Fitting a Nanobody to a DUF309 Protein

The surface this nanobody covers is built from several helices and neighbouring loops, with hydrophobic side chains lying among histidines and charged groups. It belongs to our target, a DUF309 domain-containing protein from Pseudomonadota.

The target sequence: MTDAEFLAALESARLSPAEFGHRAHLRAAWLYLSGRPFLEACIAMRDSLQRFAASIGKAGLYHETITLAFMSLVAEQMARHPGADWQTLLRLEPELCERDLLSRYYSPERLQDAAARHVLLLNPRAAQEGKEAAST

The starting nanobody: QVQLQESGGGLVQAGGSLRLSCAASGSSISLYTMGWYRQAPGKQRELVAHSFRNGRTYYADSVKGRFTISRDNAKNTVYLQMNSLKPEDTAVYYCNAQEMLGIGLLETYWGQGTQVTVSS

Modelled complex:
């Protein structure tokens, strides 16, 4: 599937959950960030994720904090690796496709705050201190 | 998709111990970050402990050294061992399962809760 065919399928909600795993999320993020300014890429990503969630009967799954944090992480790695496509980024930064990627930045409790689904939440000062003390 | 049922709550004297169980059905706990939360009357629900899929654990400061979260994948069950209980540990305890279904989409499930009451 070409990049154009992939985005068309995503934006028309024709991808199944099996076709839209973590690698496909990175591909979508990279394509949107490559083609437009950051905020416009975030809007495109949000719209596609909301359509996907609705298409599988789970419209409530969309999560703004996770989405914007992920887009920021991908954009940062694109800046650190100029000229890399998403497959090269995954090879250089395999953490971008980890299921628990955002747990490095947000506690599960923070992500459960109902506001996090609708806005980008920042971490409280206490969470910043706890993050420094966390062990793997 | 996953259903969670807590058990093991009850009355206990301060300094005592309880072990909570969270039996999961419909899906494997291996797919989720599992957690325990608690809610005292008139307070917000607060984190107690997490068990991440990679084996890492996290505890709220108020329970560190006293509580232990663990998993038994063969029984599809998560436990909370609570030692040195204090009256301030009195709450309804909830089991939670959380997973990112692709980044940007958060799936979460809650049990119905089990009451823990610690008398002084």
């Amino acid at each position: 599937m070409t990049d154009a065919e992939f985005l068309a399928a995503l934006e028309s909600a024709r991808l199944s959950p099996a076709e839209f795993g973590h690698r496909a999320h990175l591909r979508a993020a990279w394509l949107y960030l490559s083609g437009r300014p950051f905020l416009e890429a975030c809007i495109a990503m949000r719209d596609s994720l909301q359509r996907f969630a609705a298409s599988i009967g789970k419209a409530g799954l969309y999560h703004e904090t996770i989405t914007l944090a992920f887009m920021s992480l991908v954009a940062e790695q694109m800046a650190r690796h100029p000229g890399a496509d998403w497959q090269t980024l995954l090879r250089l930064e395999p953490e971008l496709c980890e299921r628990d990627l955002l747990s490095r930045y947000y506690s599960p409790e923070r992500l459960q705050d109902a506001a996090a689904r609708h806005v980008l939440l920042l971490n409280p000062r206490a969470a910043q201190e706890g993050k420094e003390a966390a062990s793997t | 998709q996953v259903q969670l049922q807590e058990s093991g709550g009850g009355l206990v004297q301060a300094g005592g111990s309880l072990r909570l169980s969270c039996a999961a059905s419909g899906s494997s706990i291996s797919l989720y970050t599992m957690g325990w939360y608690r809610q005292a009357p008139g307070k917000q629900r607060e984190l107690v402990a997490h068990s991440f899929r990679n084996g890492r654990t996290y505890y709220a400061d108020s329970v560190k050294g006293r509580f232990t979260i663990s998993r038994d994948n063969a029984k599809n069950t998560v436990y909370l061992q609570m030692n040195s209980l204090k009256p301030e540990d009195t709450a309804v305890y909830y089991c939670n399962a959380q997973e990112m279904l692709g980044i940007g989409l958060l799936e979460t499930y809650w049990g119905q809760g089990t009451q823990v009451t610690v008398s002084s």

Every structure and binding verdict here comes from computation, not experiment. Residues are numbered sequentially along each chain, without an antibody numbering scheme. Each round makes replacements in the working design, the best nanobody so far, and is judged against it.

What happens with Leu106Ser in CDR3, the third binding loop? The leucine rests against target His63, Ile66 and Leu111, while its backbone hydrogen-bonds to Leu61 and Arg117. By the model, this variant is far less likely to bind. No reliable pose emerges, but serine is presumably too small and polar to cover that patch.

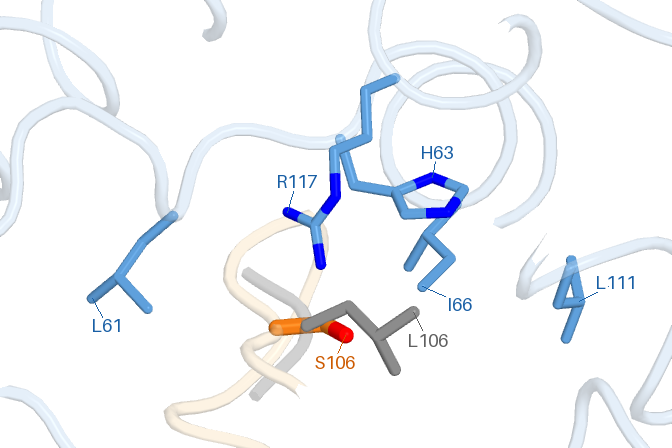
Leu106Ser, with the old side chain gray, the new one orange and target residues, including His63, Ile66 and Leu111, blue. Each close-up shows one of several predicted models, with close polar atoms joined by dashes; the text goes by what most predictions agree on, which may be fewer bonds.

And next door, with Leu105Pro? This leucine touches target Leu49, Phe52 and Leu61. Predicted binding becomes much less likely, with no trustworthy structure to inspect. Proline may both give up hydrophobic contact and constrain the loop awkwardly.

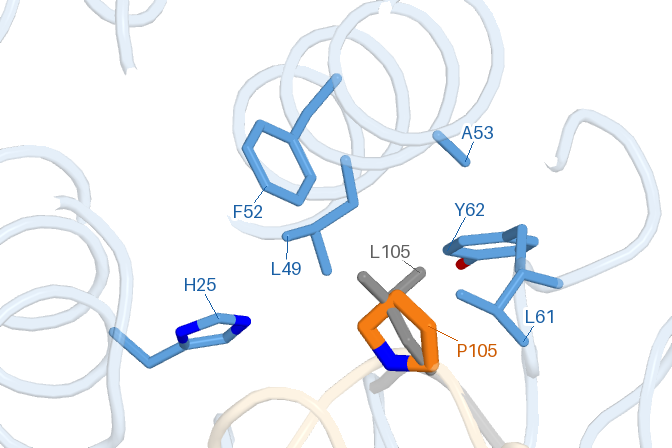
Leu105Pro beside target Leu49, Phe52 and Leu61.

What do you expect from Arg53Gln with Gly102Ser? The CDR2 arginine forms a salt bridge with target Asp100 but sits against the like-charged Arg99, and the glycine grazes target His22 and His25. The model finds binding about as likely, so we keep the starting design. Serine hydrogen-bonds to target His25 and the Phe20 backbone, while glutamine only brushes Asp100. Gains and losses may cancel.

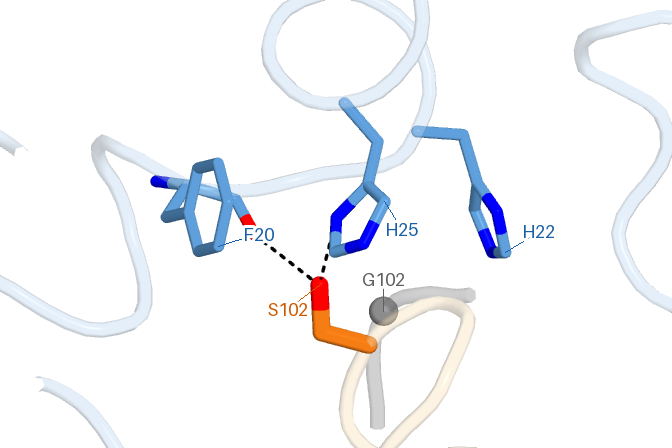
Gly102Ser near target Phe20, His22 and His25.

How does Met100Trp fare, where methionine lies against target Ile66 and Leu102? It is far less likely to bind, by the model, and cannot be placed with confidence. The rigid double ring is probably too bulky here.

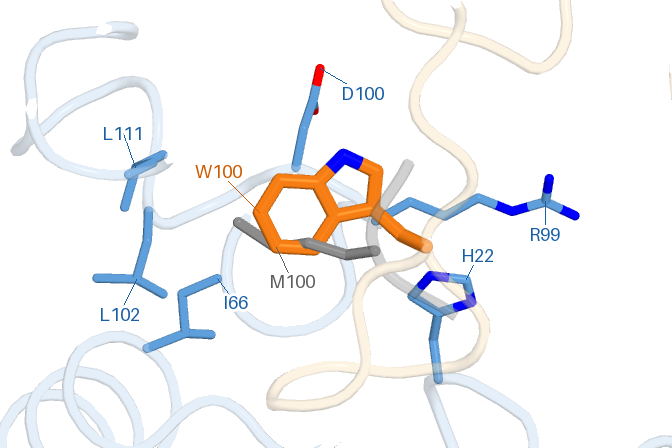
Met100Trp among target Ile66, Arg99 and Leu102.

What about Ile103Ala? The isoleucine contacts target Phe70, and its backbone hydrogen-bonds to His25. The model rates this variant more likely to bind, and it becomes the working design. Alanine still reaches Phe70, the backbone bond moves to target His22, and binder Met100 trades target Leu102 for Phe70 and Arg99. The benefit may come from the loop settling differently.

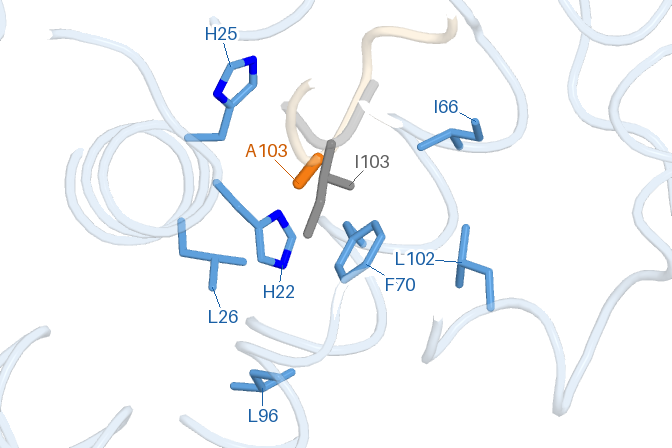
Ile103Ala with target His22, His25 and Phe70.

Where do Asn54Tyr and Tyr58Leu take us? These CDR2 residues lightly touch target Asp100 and Lys131, respectively. The modelled chance of binding hardly moves, and neither replacement is kept. The new tyrosine still only skims Asp100 and the leucine finds no steady partner, suggesting that these positions contribute little.

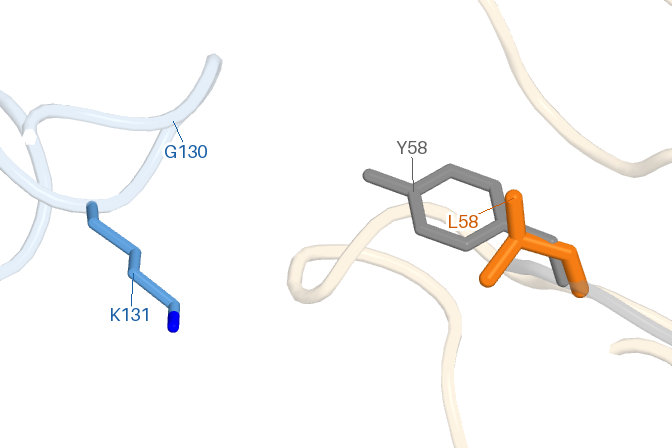
Tyr58Leu near target Gly130 and Lys131.

What follows from Thr108Ala, given that the threonine leans on target Gln112? Binding is about equally likely in the model, so threonine stays. Alanine scarcely reaches Gln112, and that reduced contact apparently costs little.

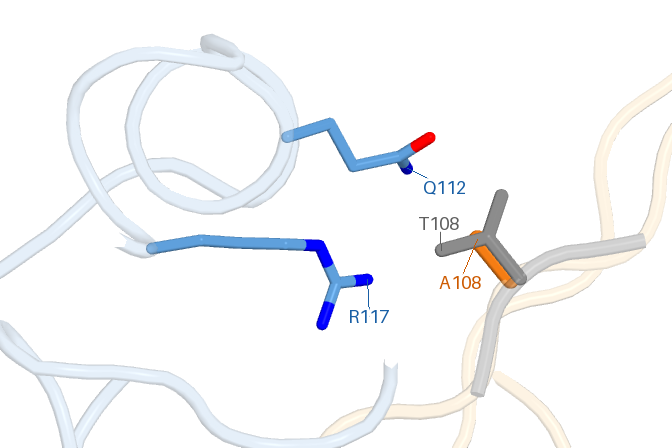
Thr108Ala beside target Gln112 and Arg117.

How would you judge Leu101Lys with Gly104Tyr? The leucine touches target Leu61, and the glycine backbone hydrogen-bonds to target Thr67 and the His63 backbone. The pair leaves the nanobody far less likely to bind, by the model, and yields no dependable pose. Crowding by tyrosine is plausible, but we cannot separate it from the effect of the new charge.

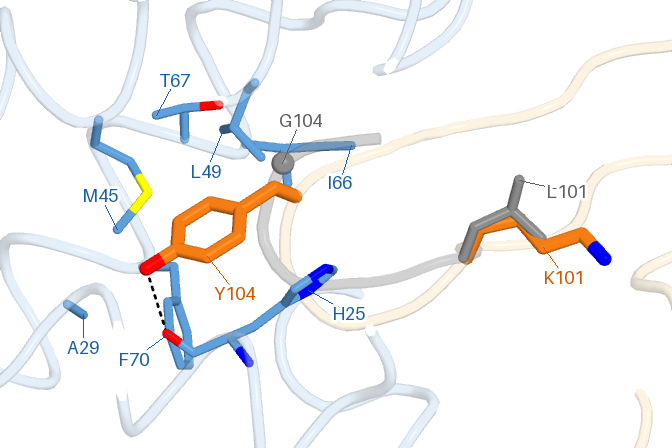
Gly104Tyr and Leu101Lys, with target residues including His25, Leu49 and Thr67.

What if the pair is Gly104Asn and Leu105Met? The glycine makes those same backbone bonds, and the leucine meets target Leu49, Phe52 and Leu61. Here too, computed binding is much less likely. Without a credible structure, contacts cannot tell us which replacement is responsible.

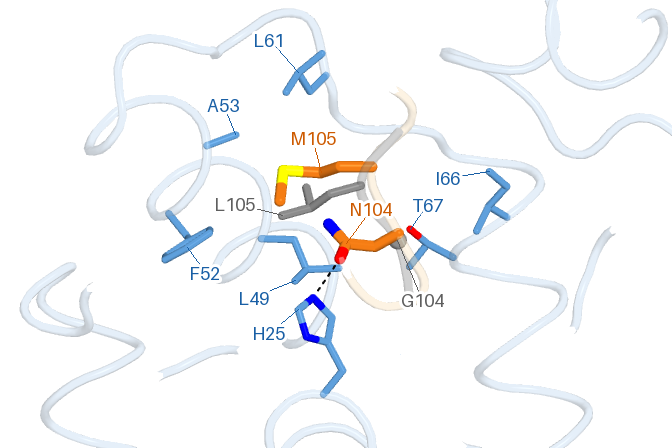
Gly104Asn and Leu105Met near target Phe52, Leu61 and Thr67.

What comes of Gln98Met with Met100Ile? The glutamine touches target Pro108 and hydrogen-bonds to Gln112. The methionine contacts target Ile66, Phe70 and Arg99, with a backbone bond to that arginine. This combination is more likely to bind, by the model, and both replacements join the working design. Binder Met98 spans target Pro108, Leu111 and Gln112, while binder Ile100 retains target Ile66. A better hydrophobic fit may outweigh the lost hydrogen bonds, though neither replacement can be credited alone.

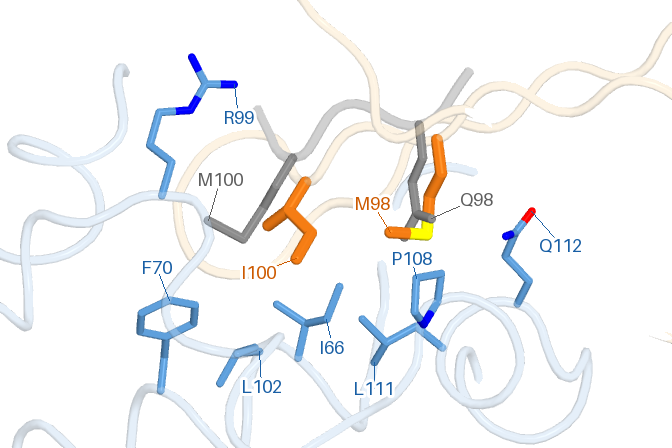
Gln98Met and Met100Ile with target Ile66, Pro108, Leu111 and Gln112.

How do Thr33Val and Ala103Phe compare? The CDR1 threonine sits on target Pro108, and the alanine on target His25 and Phe70. The predicted likelihood of binding is essentially unchanged, and we carry neither forward. Valine keeps Pro108, while phenylalanine adds target His22, Leu96, Cys97, Leu101 and Leu102. Binder Gly102 loses a backbone bond to His22, which may offset the extra packing.

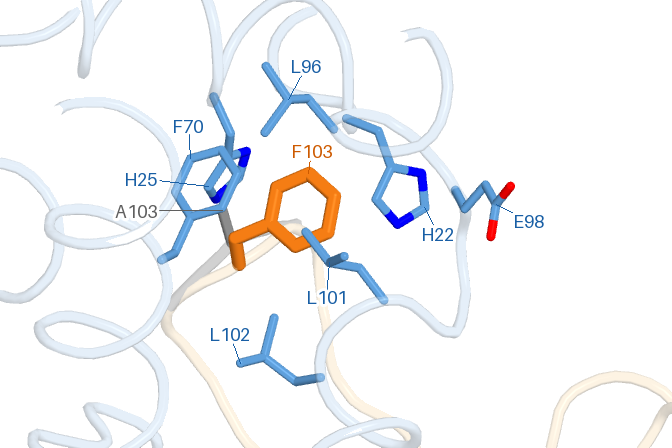
Ala103Phe among target His22, His25, Phe70 and Leu96.

What does Gly55Leu do, at a CDR2 position with no lasting target contact? The model makes it neither more nor less likely to bind, and glycine stays. Leucine finds no partner either, probably because it lies too far from the target.

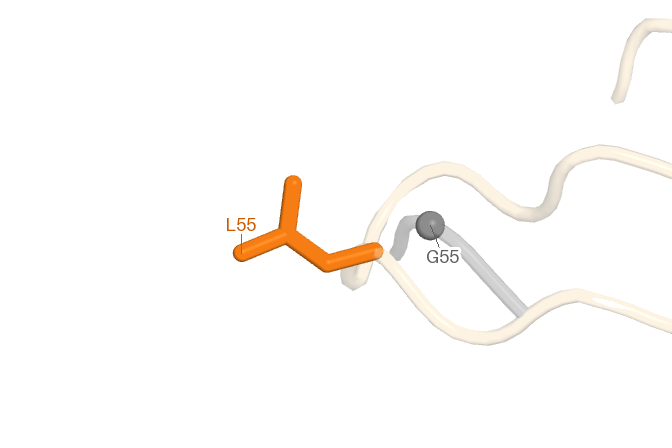
Gly55Leu, with no target residue close enough to draw.

What of Asn96Gln with Leu105Arg? The asparagine hydrogen-bonds to target Gln112, and the leucine now lies against target Phe52, Leu61 and Tyr62. By the model, binding is less likely. Glutamine preserves the bond, but arginine loses Tyr62, and binder Gly104 loses its bond to target Thr67. A charge in this hydrophobic patch is the likelier cause, although the pairing leaves that unproven.

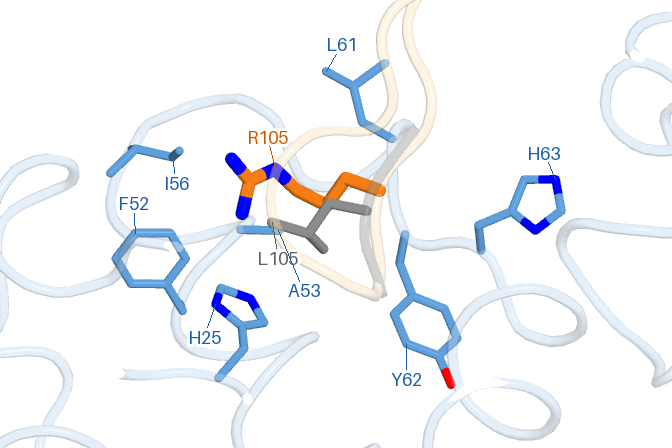
Leu105Arg beside target Phe52, Leu61 and Tyr62.

Which way does Thr108Val go, with the threonine still resting on target Gln112? The nanobody becomes more likely to bind in the model, and valine enters the working design. It keeps that contact, while binder Tyr37 loses a hydrogen bond to Gln112, so contacts alone do not explain the gain. Since alanine made little difference, perhaps the site favors a nonpolar side chain of threonine's size.

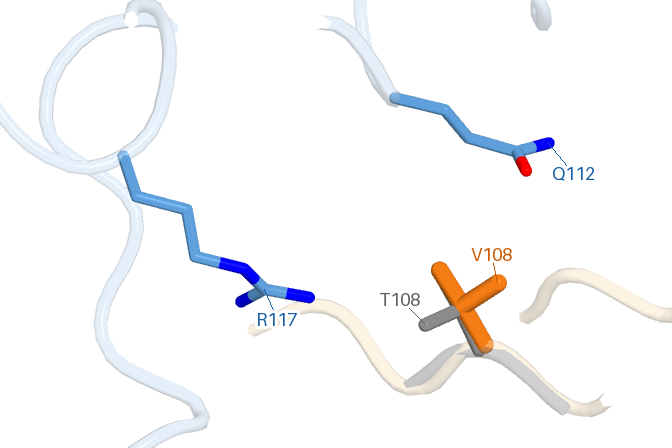
Thr108Val near target Gln112 and Arg117.

What happens with Gly104Asp alone, where the glycine backbone bonds to target His63 and Thr67? The model judges it far less likely to bind. Aspartate hydrogen-bonds to target His25 and presses against Leu49, Ile66 and Thr67, but both original backbone bonds disappear. It probably displaces the loop while burying a charge.

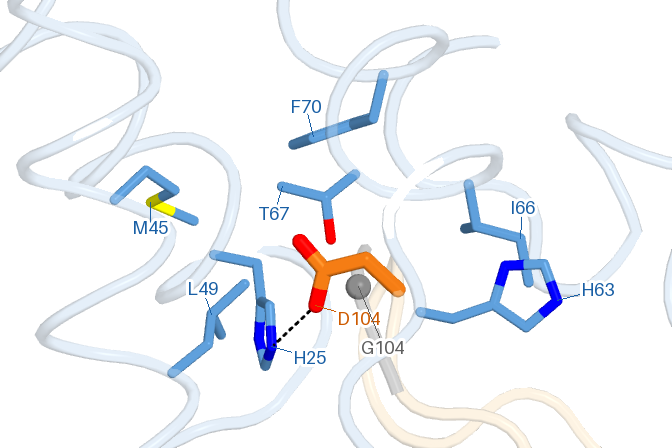
Gly104Asp among target His25, Leu49, His63 and Thr67.

And Gly104Gln, starting from the same glycine and the same bonds? This variant is less likely to bind, by the model, though the drop is smaller. Glutamine hydrogen-bonds to target His25 and Thr67 and reaches Met45, Leu49 and Phe70, yet the His63 backbone bond is missing. A neutral, flexible side chain seems easier to accommodate, without matching glycine's close fit.

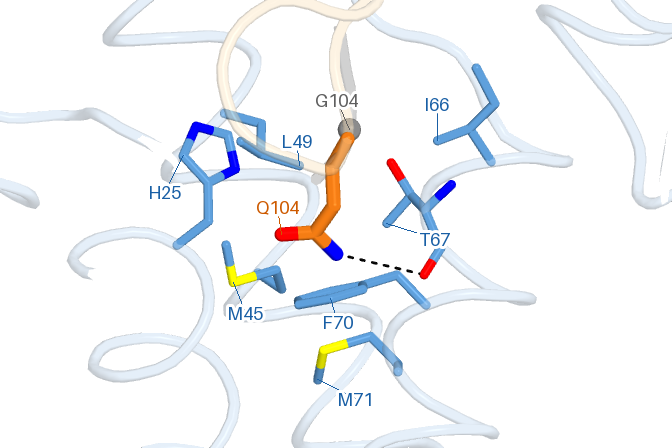
Gly104Gln with target His25, Met45, Thr67 and Phe70.

The best design overall therefore carries Gln98Met, Met100Ile, Ile103Ala and Thr108Val. By the model, it is far more likely to bind than the starting nanobody, and its interface is predicted with confidence.

Its sequence: QVQLQESGGGLVQAGGSLRLSCAASGSSISLYTMGWYRQAPGKQRELVAHSFRNGRTYYADSVKGRFTISRDNAKNTVYLQMNSLKPEDTAVYYCNAMEILGAGLLEVYWGQGTQVTVSS

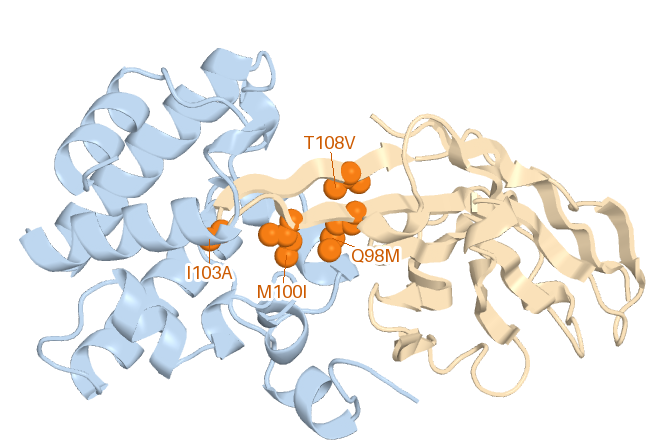
The whole final complex, with the target pale blue, the binder pale orange and the side chains that differ from the start as orange spheres.

So what does this target want from a binder? The predictions favor an interface carried by CDR3, centred on binder Gly104, Leu105 and Leu106. Glycine appears to let the backbone pair with target His63. The first leucine covers target Phe52, Leu61 and Tyr62, and the second covers His63, Ile66 and Leu111.

Around that core, the predictions favor moderately sized nonpolar side chains: binder Met98 and Ile100 as a pair, and Val108 against target Gln112. Alanine suffices at binder position 103. Salt bridges from binder Arg53, Glu99 and Glu107 to target Asp100, Arg99 and Lys58, respectively, persist, although their individual worth is untested, and the replacements tried in CDR1 and CDR2 change little.

The predictions argue against replacing binder Gly104, and against proline or probably a charge at 105, serine at 106 and tryptophan at 100. Extra contacts alone do not raise the predicted chance of binding here, and the favored designs keep the loop's central backbone bonds while fitting hydrophobic side chains around them.